# Antibody recognition of a glycerol-3-phosphate dehydrogenase domain

The target is a glycerol-3-phosphate dehydrogenase NAD-dependent N-terminal domain-containing protein from leotiomyceta.

Target sequence: MTRLAPYGKRHKVTVIGSGNWGSVISKMVAENVAANPDTFELTVDMWVYDEKVEVPQTSKHYDPASPLCDGPQNLTEIINKLHENVKYLPNITLPSNLRANPSLEEAVKVFATD

Starting antibody Fv, with heavy (HC) and light (LC) chains each numbered sequentially: VH: QVQLKESGPGLVAPSQSLSITCTVSGFSLTDYFVNWVRQPPGKGLEWLGMILMSGTSVYNSALKSRLSISKDNSKSQVFLKMNSLHTDDTARYYCARDLLLAFDYWGQGTTLTVSS VL: DIQMTQSPASLSASVGETVTITCRASGNIRDALAWYQQKQGKSPQLLVYYADELEDGVPSRFSGSGSGTQYSLKINSLQPEDFGSYYCQHAAYVPFTFGGGTKLEIK

Predicted structure:
């Protein structure tokens, strides 16, 4: 639960789902959140089903020297380090305030405590 | 391969204006936020503001009235401008790339001295 | 604004010792905290982001921990190259504020 207070509380935003549509929405939301710092906490959590994926060589973030590009890696780590959802929204850079979170419980806990 | 380099005037008189340019390479300004941070001699770090991928700027409210951040994506340059300089503005000024709201690459910084 | 209270302000330790630096935030920052090392005359370098994630290339003797308002950086088995200044920084809200720093000196 997010509580709105006049001068010391900002809303926390979490997006549930990380497919193509969820990632597009998360990108738009994260940029708008960052542009409105008086209203929002900067980090936007995106819940991501954590699965092993390979970063394709066609990715603009592909680097054969990077451990993230050496075989299957957790999608959440790829998103958080490369800022690209290589599986569901390839070649689109995500804002640096968008955080992939594999724990749905962790991603939504701010709503439960506020 | 990722690099940021600041260039500025070095010495400026009080009440005048500052312009510092951050030139970046190894990444696109359409893909990352860029932050400005300063460090007075022998002191800690102060965040000044950032520029978002879209070109929207976000400022430290303490400095907002005097501060302007802009960029030119095609030239890979970010600009910091500050008006009405005081001697307290003497510091080393850094630009830094933002990754997950942490600054993973920093320029070497450029020193600004505000003195008559 | 969130204030970051970093302690200690200075610390003397020998090579091989384990040290811990702490930061307290004046409000919940939800793990949006980074640690930086700054050697004399150099730019800061990122060590840890999001409270406990180690930046690539940073030795595993560095580790971050904490949650809510209390965060720590631990350096196991200090090496000569670890001496310098350390800063925490939150990024939960604008402005992003830094702790006051910890100067880590040998002997």
């Amino acid at each position: 639960m997010t509580r709105l207070a006049p001068y010391g509380k900002r809303h926390k935003v979490t997006v549930i789902g990380s497919g193509n549509w969820g990632s597009v929405i998360s990108k738009m939301v994260a940029e708008n959140v960052a542009a409105n710092p008086d209203t929002f906490e900067l980090t936007v959590d995106m819940w991501v089903y954590d699965e092993k994926v390979e970063v394709p060589q066609t990715s603009k973030h592909y680097d054969p020297a990077s451990p993230l590009c050496d075989g299957p890696q957790n999608l959440t780590e790829i998103i958080n380090k490369l800022h690209e959802n290589v599986k569901y929204l390839p070649n689109i850079t995500l804002p640096s305030n968008l955080r992939a979170n594999p724990s749905l419980e962790e991603a939504v806990k701010v709503f439960a405590t506020d | 391969q990722v690099q940021l380099k600041e260039s500025g005037p070095g010495l400026v008189a009080p009440s005048q204006s500052l312009s510092i340019t951050c030139t970046v390479s190894g990444f696109s300004l359409t893909d990352y936020f860029v932050n400005w941070v300063r460090q007075p001699p022998g002191k800690g770090l102060e965040w000044l503001g950032m520029i978002l991928m879209s070109g929207t700027s976000v400022y430290n409210s303490a400095l907002k009235s005097r501060l302007s951040i802009s960029k030119d994506n095609s030239k890979s340059q970010v600009f910091l401008k500050m008006n009405s300089l005081h001697t307290d503005d003497t510091a080393r000024y850094y630009c830094a790339r933002d990754l997950l709201l942490a600054f993973d690459y920093w320029g070497q910084g450029t020193t600004l001295t505000v003195s008559s | 604004d969130i204030q970051m209270t970093q302690s200690p302000a200075s610390l003397s330790a020998s090579v091989g010792e384990t040290v811990t630096i702490t930061c307290r935030a004046s409000g919940n920052i939800r793990d949006a905290l980074a640690w930086y090392q700054q050697k004399q005359g150099k730019s800061p370098q990122l060590l840890v982001y999001y409270a406990d994630e180690l930046e690539d290339g940073v030795p595993s003797r560095f580790s971050g921990s904490g949650s809510g308002t209390q965060y720590s950086l631990k350096i196991n088995s200090l090496q000569p190259e670890d001496f310098g200044s350390y800063y925490c920084q939150h990024a939960a809200y604008v402005p992003f504020t830094f702790g006051g720093g910890t100067k880590l000196e040998i002997k």

All structures and outcomes described here come from computer models of the interface, and none is measured.

## The CDR3 loops and their surroundings

Mutating LC alanine 92 to glycine makes no appreciable difference in the prediction. Both residues hydrogen-bond to target Leu42 backbone to backbone, which needs no side chain. The starting antibody remains the working design.

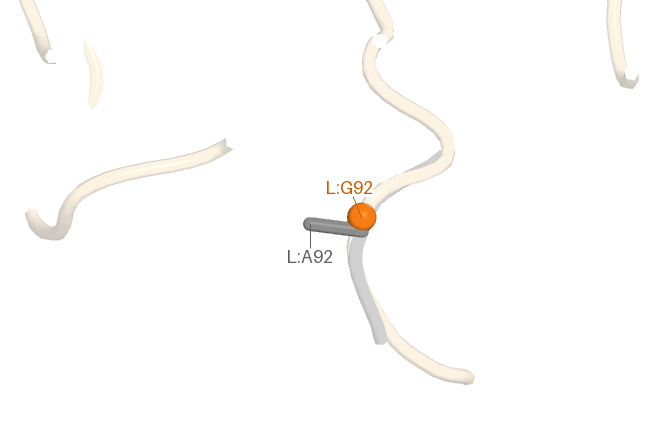
LC alanine 92 to glycine, with no target residue near enough to draw; close-ups show old side chains in gray, new ones in orange and target residues in blue. Only one of the repeated predictions is pictured each time, with dashes for its possible hydrogen bonds; the text follows the consensus of the predictions, so the two can differ.

A variant combining HC aspartate 98 to glycine with HC leucine 100 to threonine performs on a par in silico and is set aside. Gly98 gives up a hydrogen bond to target Ser96. Thr100 keeps a backbone bond to that serine but loses leucine's packing against target Asn80 and Arg99. New contacts, including HC Tyr32 against target Thr93, may compensate.

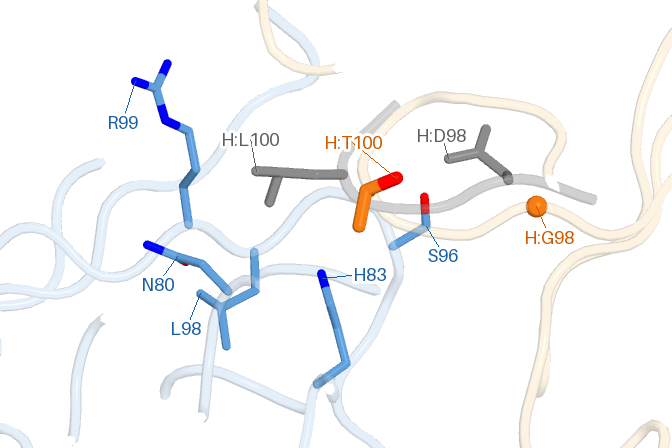
HC aspartate 98 to glycine and leucine 100 to threonine, with target Asn80, Ser96 and Arg99.

The calculation strongly disfavors HC aspartate 98 to serine with HC leucine 101 to phenylalanine. Both positions lose their hydrogen bonds to target Ser96, and Phe101 retains target Leu42 and Asn97 but not Thr43. Since the Asp98 bond was expendable in the previous variant, the bulkier residue at 101 is the likelier cause.

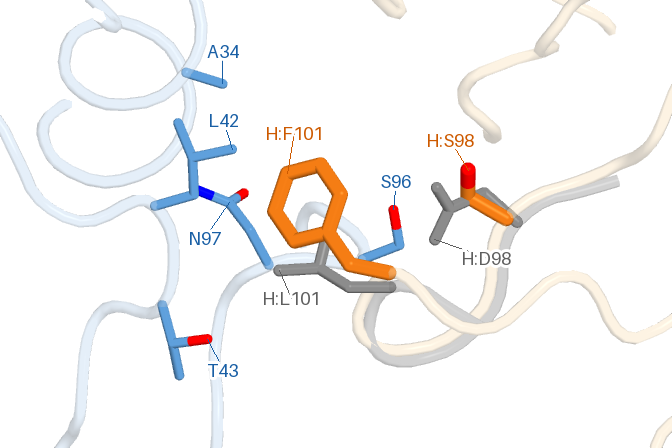
HC aspartate 98 to serine and leucine 101 to phenylalanine, with target Leu42, Thr43, Ser96 and Asn97.

With LC alanine 91 to serine, the antibody comes out ahead in the prediction and becomes the working design. Either residue only grazes target Leu42, and HC Leu101 actually loses its backbone bond to target Ser96, so the contacts do not explain the gain.

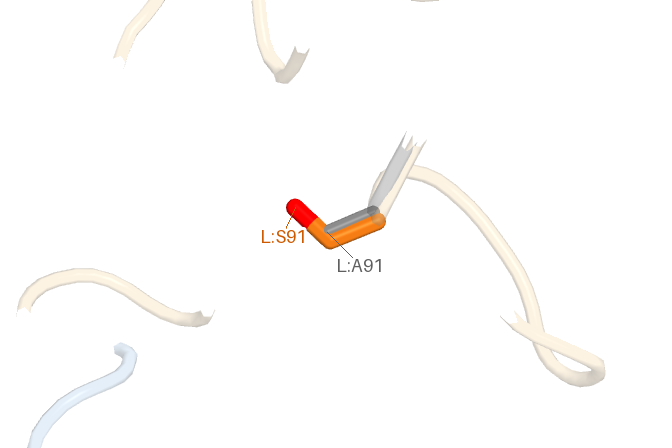
LC alanine 91 to serine, with no target residue near enough to draw.

LC alanine 32 to histidine underperforms by a wide margin in silico. Alanine scarcely reaches target Thr43, whereas histidine presses against it and forms a hydrogen bond. LC Tyr50 also gains a bond to target Arg99. These additions do not account for the setback, though the larger side chain may crowd the site.

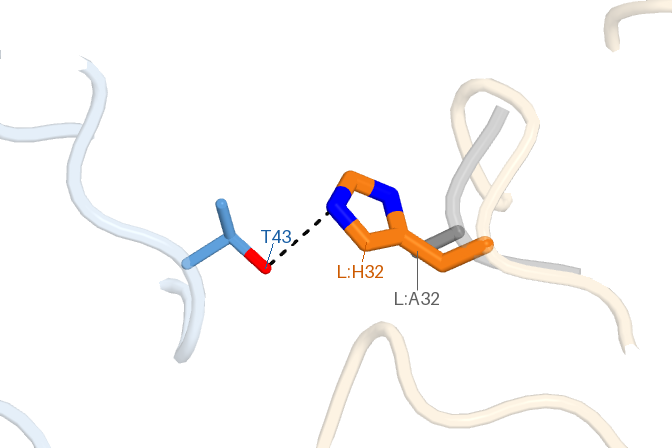
LC alanine 32 to histidine, beside target Thr43.

## The HC loops, from target Ala34 to Asn97

Pairing HC leucine 99 to tyrosine with HC leucine 101 to glycine puts the variant far behind in the prediction. Tyr99 preserves packing with target Lys81 and His83 and adds a hydrogen bond to the target's Asn80 backbone. Gly101, however, has no side chain to cover target Leu42 and Asn97, and LC Val94 also leaves Leu42. Lost hydrophobic burial plausibly outweighs the new bond.

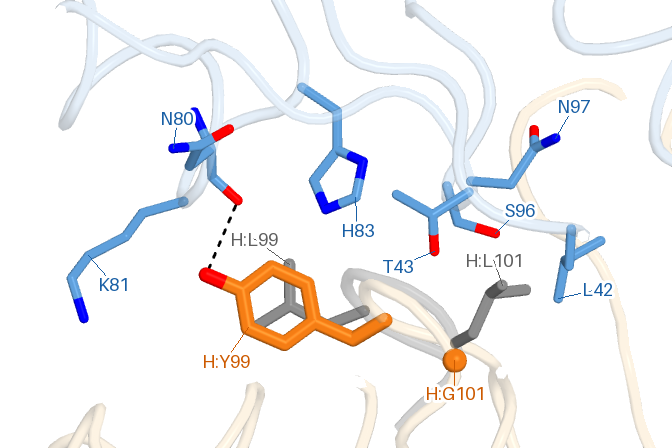
HC leucine 99 to tyrosine and leucine 101 to glycine, with target Leu42, Asn80, Lys81, His83 and Asn97.

HC leucine 99 to aspartate, together with LC tyrosine 93 to methionine, is heavily disfavored by the calculation. Asp99 hydrogen-bonds to target His83 but no longer meets Lys81. Met93 stays against target Arg10 while losing tyrosine's packing and hydrogen bond with Glu41. Either mutation could be responsible.

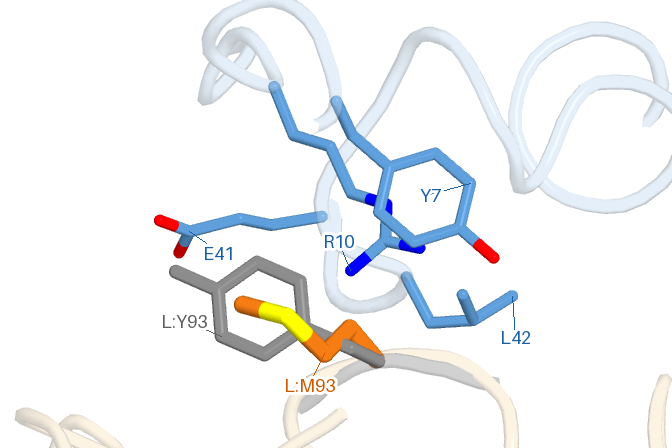
LC tyrosine 93 to methionine, with target Arg10 and Glu41.

Changing HC phenylalanine 33 to leucine leaves the variant far behind in the prediction. The phenyl ring lies against target Ala34, Pro95 and Asn97, and with leucine the model finds no reliable binding arrangement. This patch seems to need a broader surface than leucine offers.

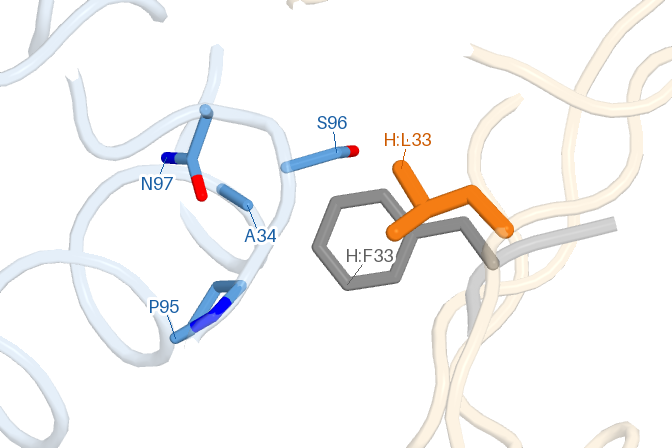
HC phenylalanine 33 to leucine, with target Ala34, Pro95 and Asn97.

## LC CDR1 and the HC CDR2 and CDR3 loops

LC arginine 30 to asparagine plus LC alanine 32 to valine underperforms in silico. A salt bridge to target Glu41 becomes a neutral hydrogen bond, while Val32, like alanine, only brushes target Thr43. The backbone bond between LC Ala92 and target Leu42 also disappears. Both lost charge pairing and added bulk are plausible costs.

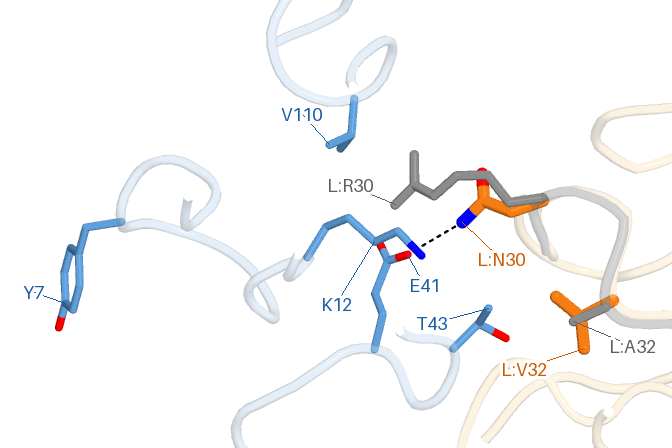
LC arginine 30 to asparagine and alanine 32 to valine, with target Glu41 and Thr43.

The calculation disfavors HC valine 58 to isoleucine combined with HC leucine 100 to valine. Ile58 reaches target Ala35 as well as Pro37. Val100 settles against target His83, surrendering Asn80, Arg99 and the backbone bond to Ser96. Similarly shaped threonine kept that bond in a neutral variant, which suggests that the bond matters.

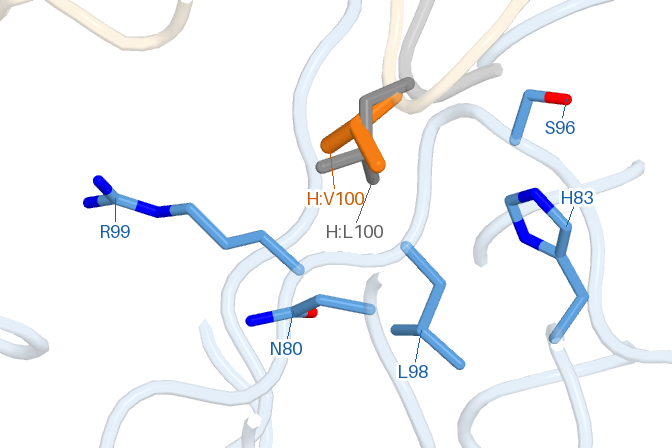
HC leucine 100 to valine, with target Asn80, His83, Ser96 and Arg99.

LC asparagine 28 to leucine comes out level in the prediction and is not kept. Neither residue makes lasting contact with the target, and a new contact between LC Arg30 and target Lys12 brings no evident benefit.

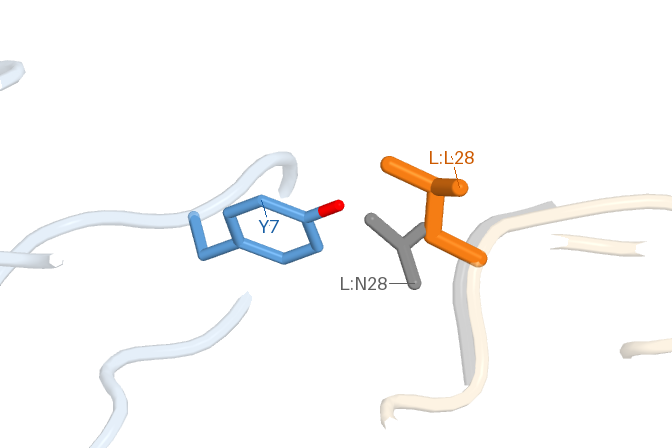
LC asparagine 28 to leucine, near target Tyr7.

## The target surface around Leu42 and Asn97

On its own, HC leucine 101 to phenylalanine is strongly disfavored by the calculation. The ring meets the same target residues as leucine, Leu42 and Asn97, while HC Leu99 loses target Lys81 and HC Ser54 gains hydrogen bonds to target Glu31. Such distant shifts suggest that the ring fits poorly and displaces the antibody. This mutation could by itself explain the earlier result with HC Ser98.

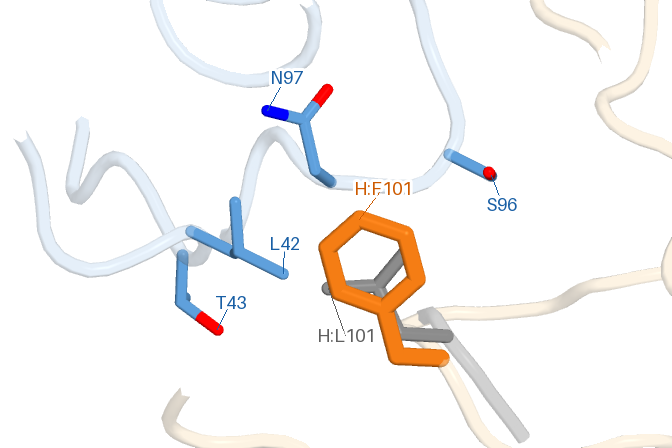
HC leucine 101 to phenylalanine, with target Leu42 and Asn97.

A variant carrying HC leucine 99 to tyrosine and HC leucine 101 to alanine falls far behind in the prediction. Tyr99 keeps target Lys81 and His83. Ala101 bonds to the backbone of target Ser96 but is too short to cover Leu42 and Asn97. As with glycine, missing packing is a likely cause, although Tyr99 is present in both variants and may contribute.

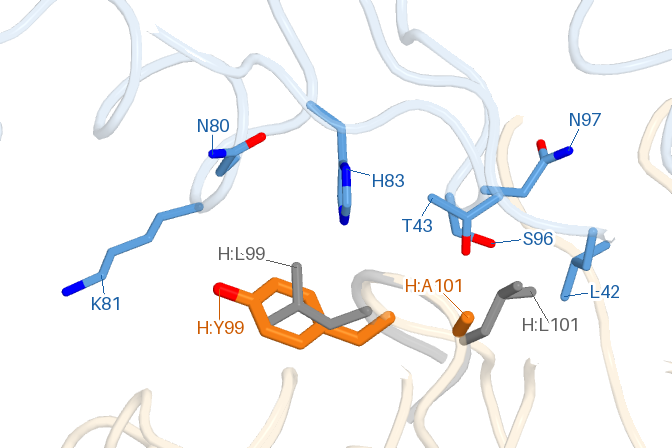
HC leucine 99 to tyrosine and leucine 101 to alanine, with target Leu42, Lys81, His83, Ser96 and Asn97.

HC serine 54 to valine with HC leucine 101 to tyrosine greatly underperforms in silico. The modelled complex is too uncertain for contacts to be read. Ser54 has no stable target partner in the working design, so suspicion falls on another aromatic ring beside target Leu42 and Asn97.

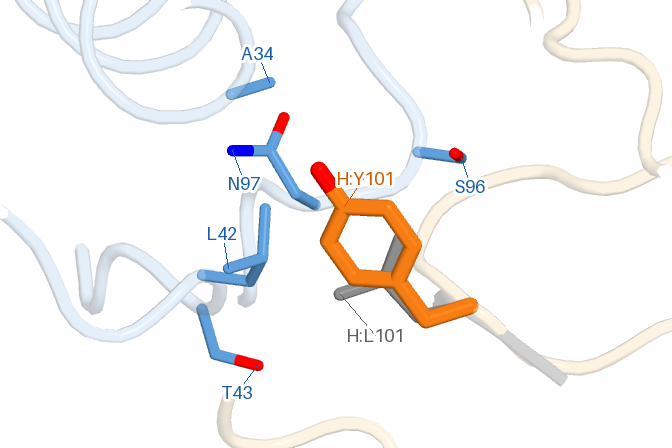
HC leucine 101 to tyrosine, overlaid on the working design's pose, with target Leu42 and Asn97.

When HC phenylalanine 33 to tyrosine accompanies HC leucine 100 to glutamine, the variant comes out far behind in the prediction. No dependable docking emerges. The original residues engage target Pro95, Ser96 and Asn97 between them, so the added hydroxyl or the long amide might disturb that segment.

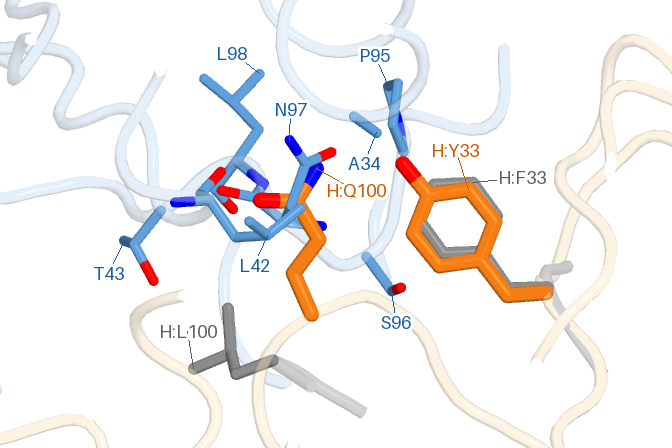
HC phenylalanine 33 to tyrosine and leucine 100 to glutamine, overlaid on the working design's pose, with target Pro95, Ser96 and Asn97.

The calculation sharply disfavors HC leucine 52 to phenylalanine alongside HC leucine 101 to phenylalanine. Leu52 ordinarily rests on target Ala34 and Ala35, but this variant cannot be placed with any certainty. Because Phe101 is costly alone, little can be concluded about Phe52.

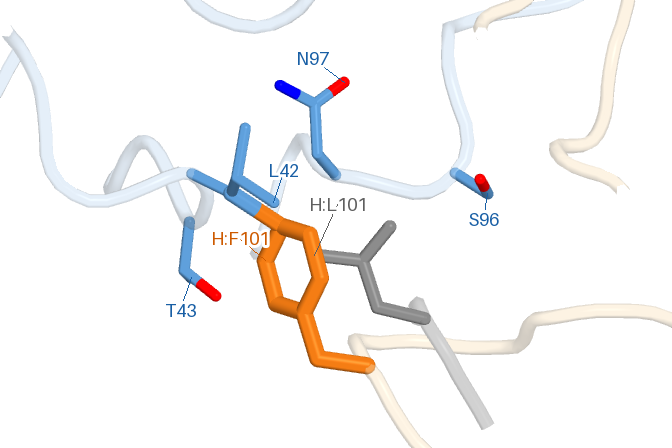
HC leucine 101 to phenylalanine, with target Leu42, Thr43 and Asn97.

## Around target Glu31, His83 and Arg10

HC phenylalanine 33 to tryptophan with HC leucine 100 to asparagine outperforms the working design in silico and replaces it. Trp33 keeps target Ala34, Pro95 and Asn97, extends to Ser96 and hydrogen-bonds to Glu31, as its indole NH allows. Asn100 trades packing with target Asn80 and Arg99 for hydrogen bonds to His83 and the Asn80 backbone, while its own backbone still holds Ser96. HC Tyr32 also gains a bond to target His61, although a few contacts elsewhere lapse. Well-placed polar groups with preserved aromatic packing probably explain the gain, but neither mutation can be credited separately.

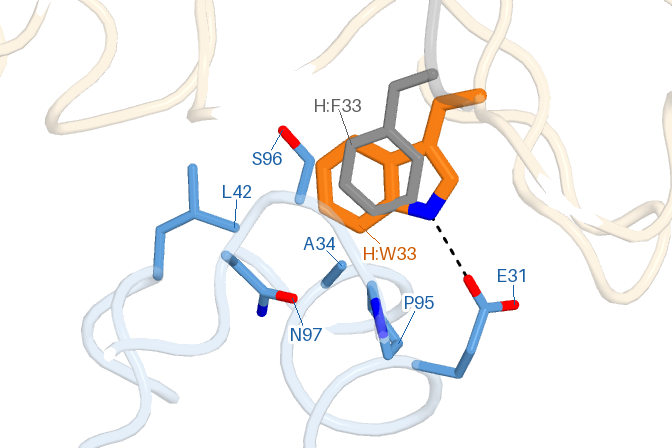
HC phenylalanine 33 to tryptophan, with target Glu31, Ala34, Pro95, Ser96 and Asn97.

LC tyrosine 93 to glutamine is neither favored nor disfavored by the calculation, and tyrosine stays. Glutamine exchanges the ring's packing and its bond to target Glu41 for a hydrogen bond to target Arg10, while LC Tyr49 gains one to target Lys81. The ring appears replaceable here.

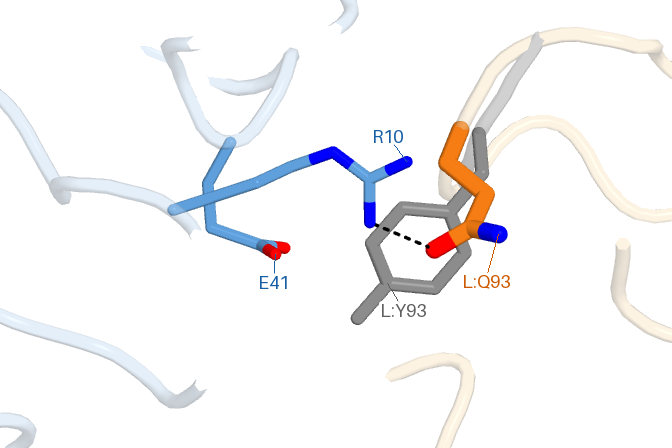
LC tyrosine 93 to glutamine, with target Arg10 and Glu41.

## The interface as a whole

The best design carries LC Ser91, HC Trp33 and HC Asn100. It comes out far ahead of the starting antibody in the prediction, with a confidently modelled interface.

Final sequence: VH: QVQLKESGPGLVAPSQSLSITCTVSGFSLTDYWVNWVRQPPGKGLEWLGMILMSGTSVYNSALKSRLSISKDNSKSQVFLKMNSLHTDDTARYYCARDLNLAFDYWGQGTTLTVSS VL: DIQMTQSPASLSASVGETVTITCRASGNIRDALAWYQQKQGKSPQLLVYYADELEDGVPSRFSGSGSGTQYSLKINSLQPEDFGSYYCQHSAYVPFTFGGGTKLEIK

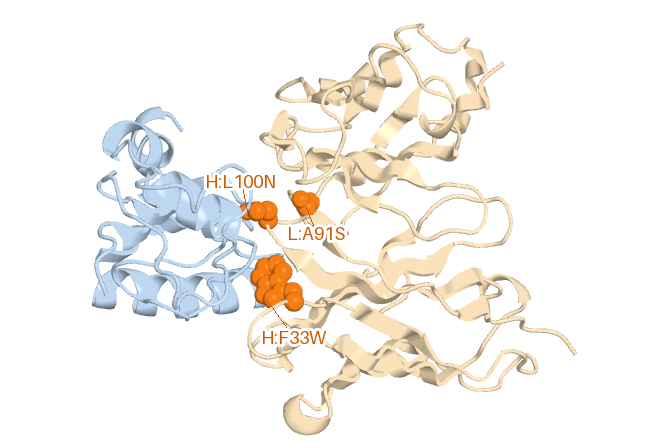
The final complex, with the target in pale blue, the antibody in pale orange and side chains differing from the start as orange spheres.

The predictions favor an interface centred on target Pro95 to Asn97. HC position 33 calls for a broad aromatic ring, best as tryptophan reaching target Glu31, in combination with HC Asn100 bonding to target Asn80, His83 and Ser96. HC position 101 suits leucine against target Leu42 and Asn97, since every variant with a smaller or aromatic residue there falls far behind.

Around this core, the calculations favor LC Ser91 and support keeping HC Leu99 against target His83, LC Arg30 paired with target Glu41, and a small residue at LC position 32. LC positions 28, 92 and 93 tolerate some change. The main things to avoid are shrinking HC position 33, changing the size of HC position 101, and pursuing extra hydrogen bonds at the expense of fit.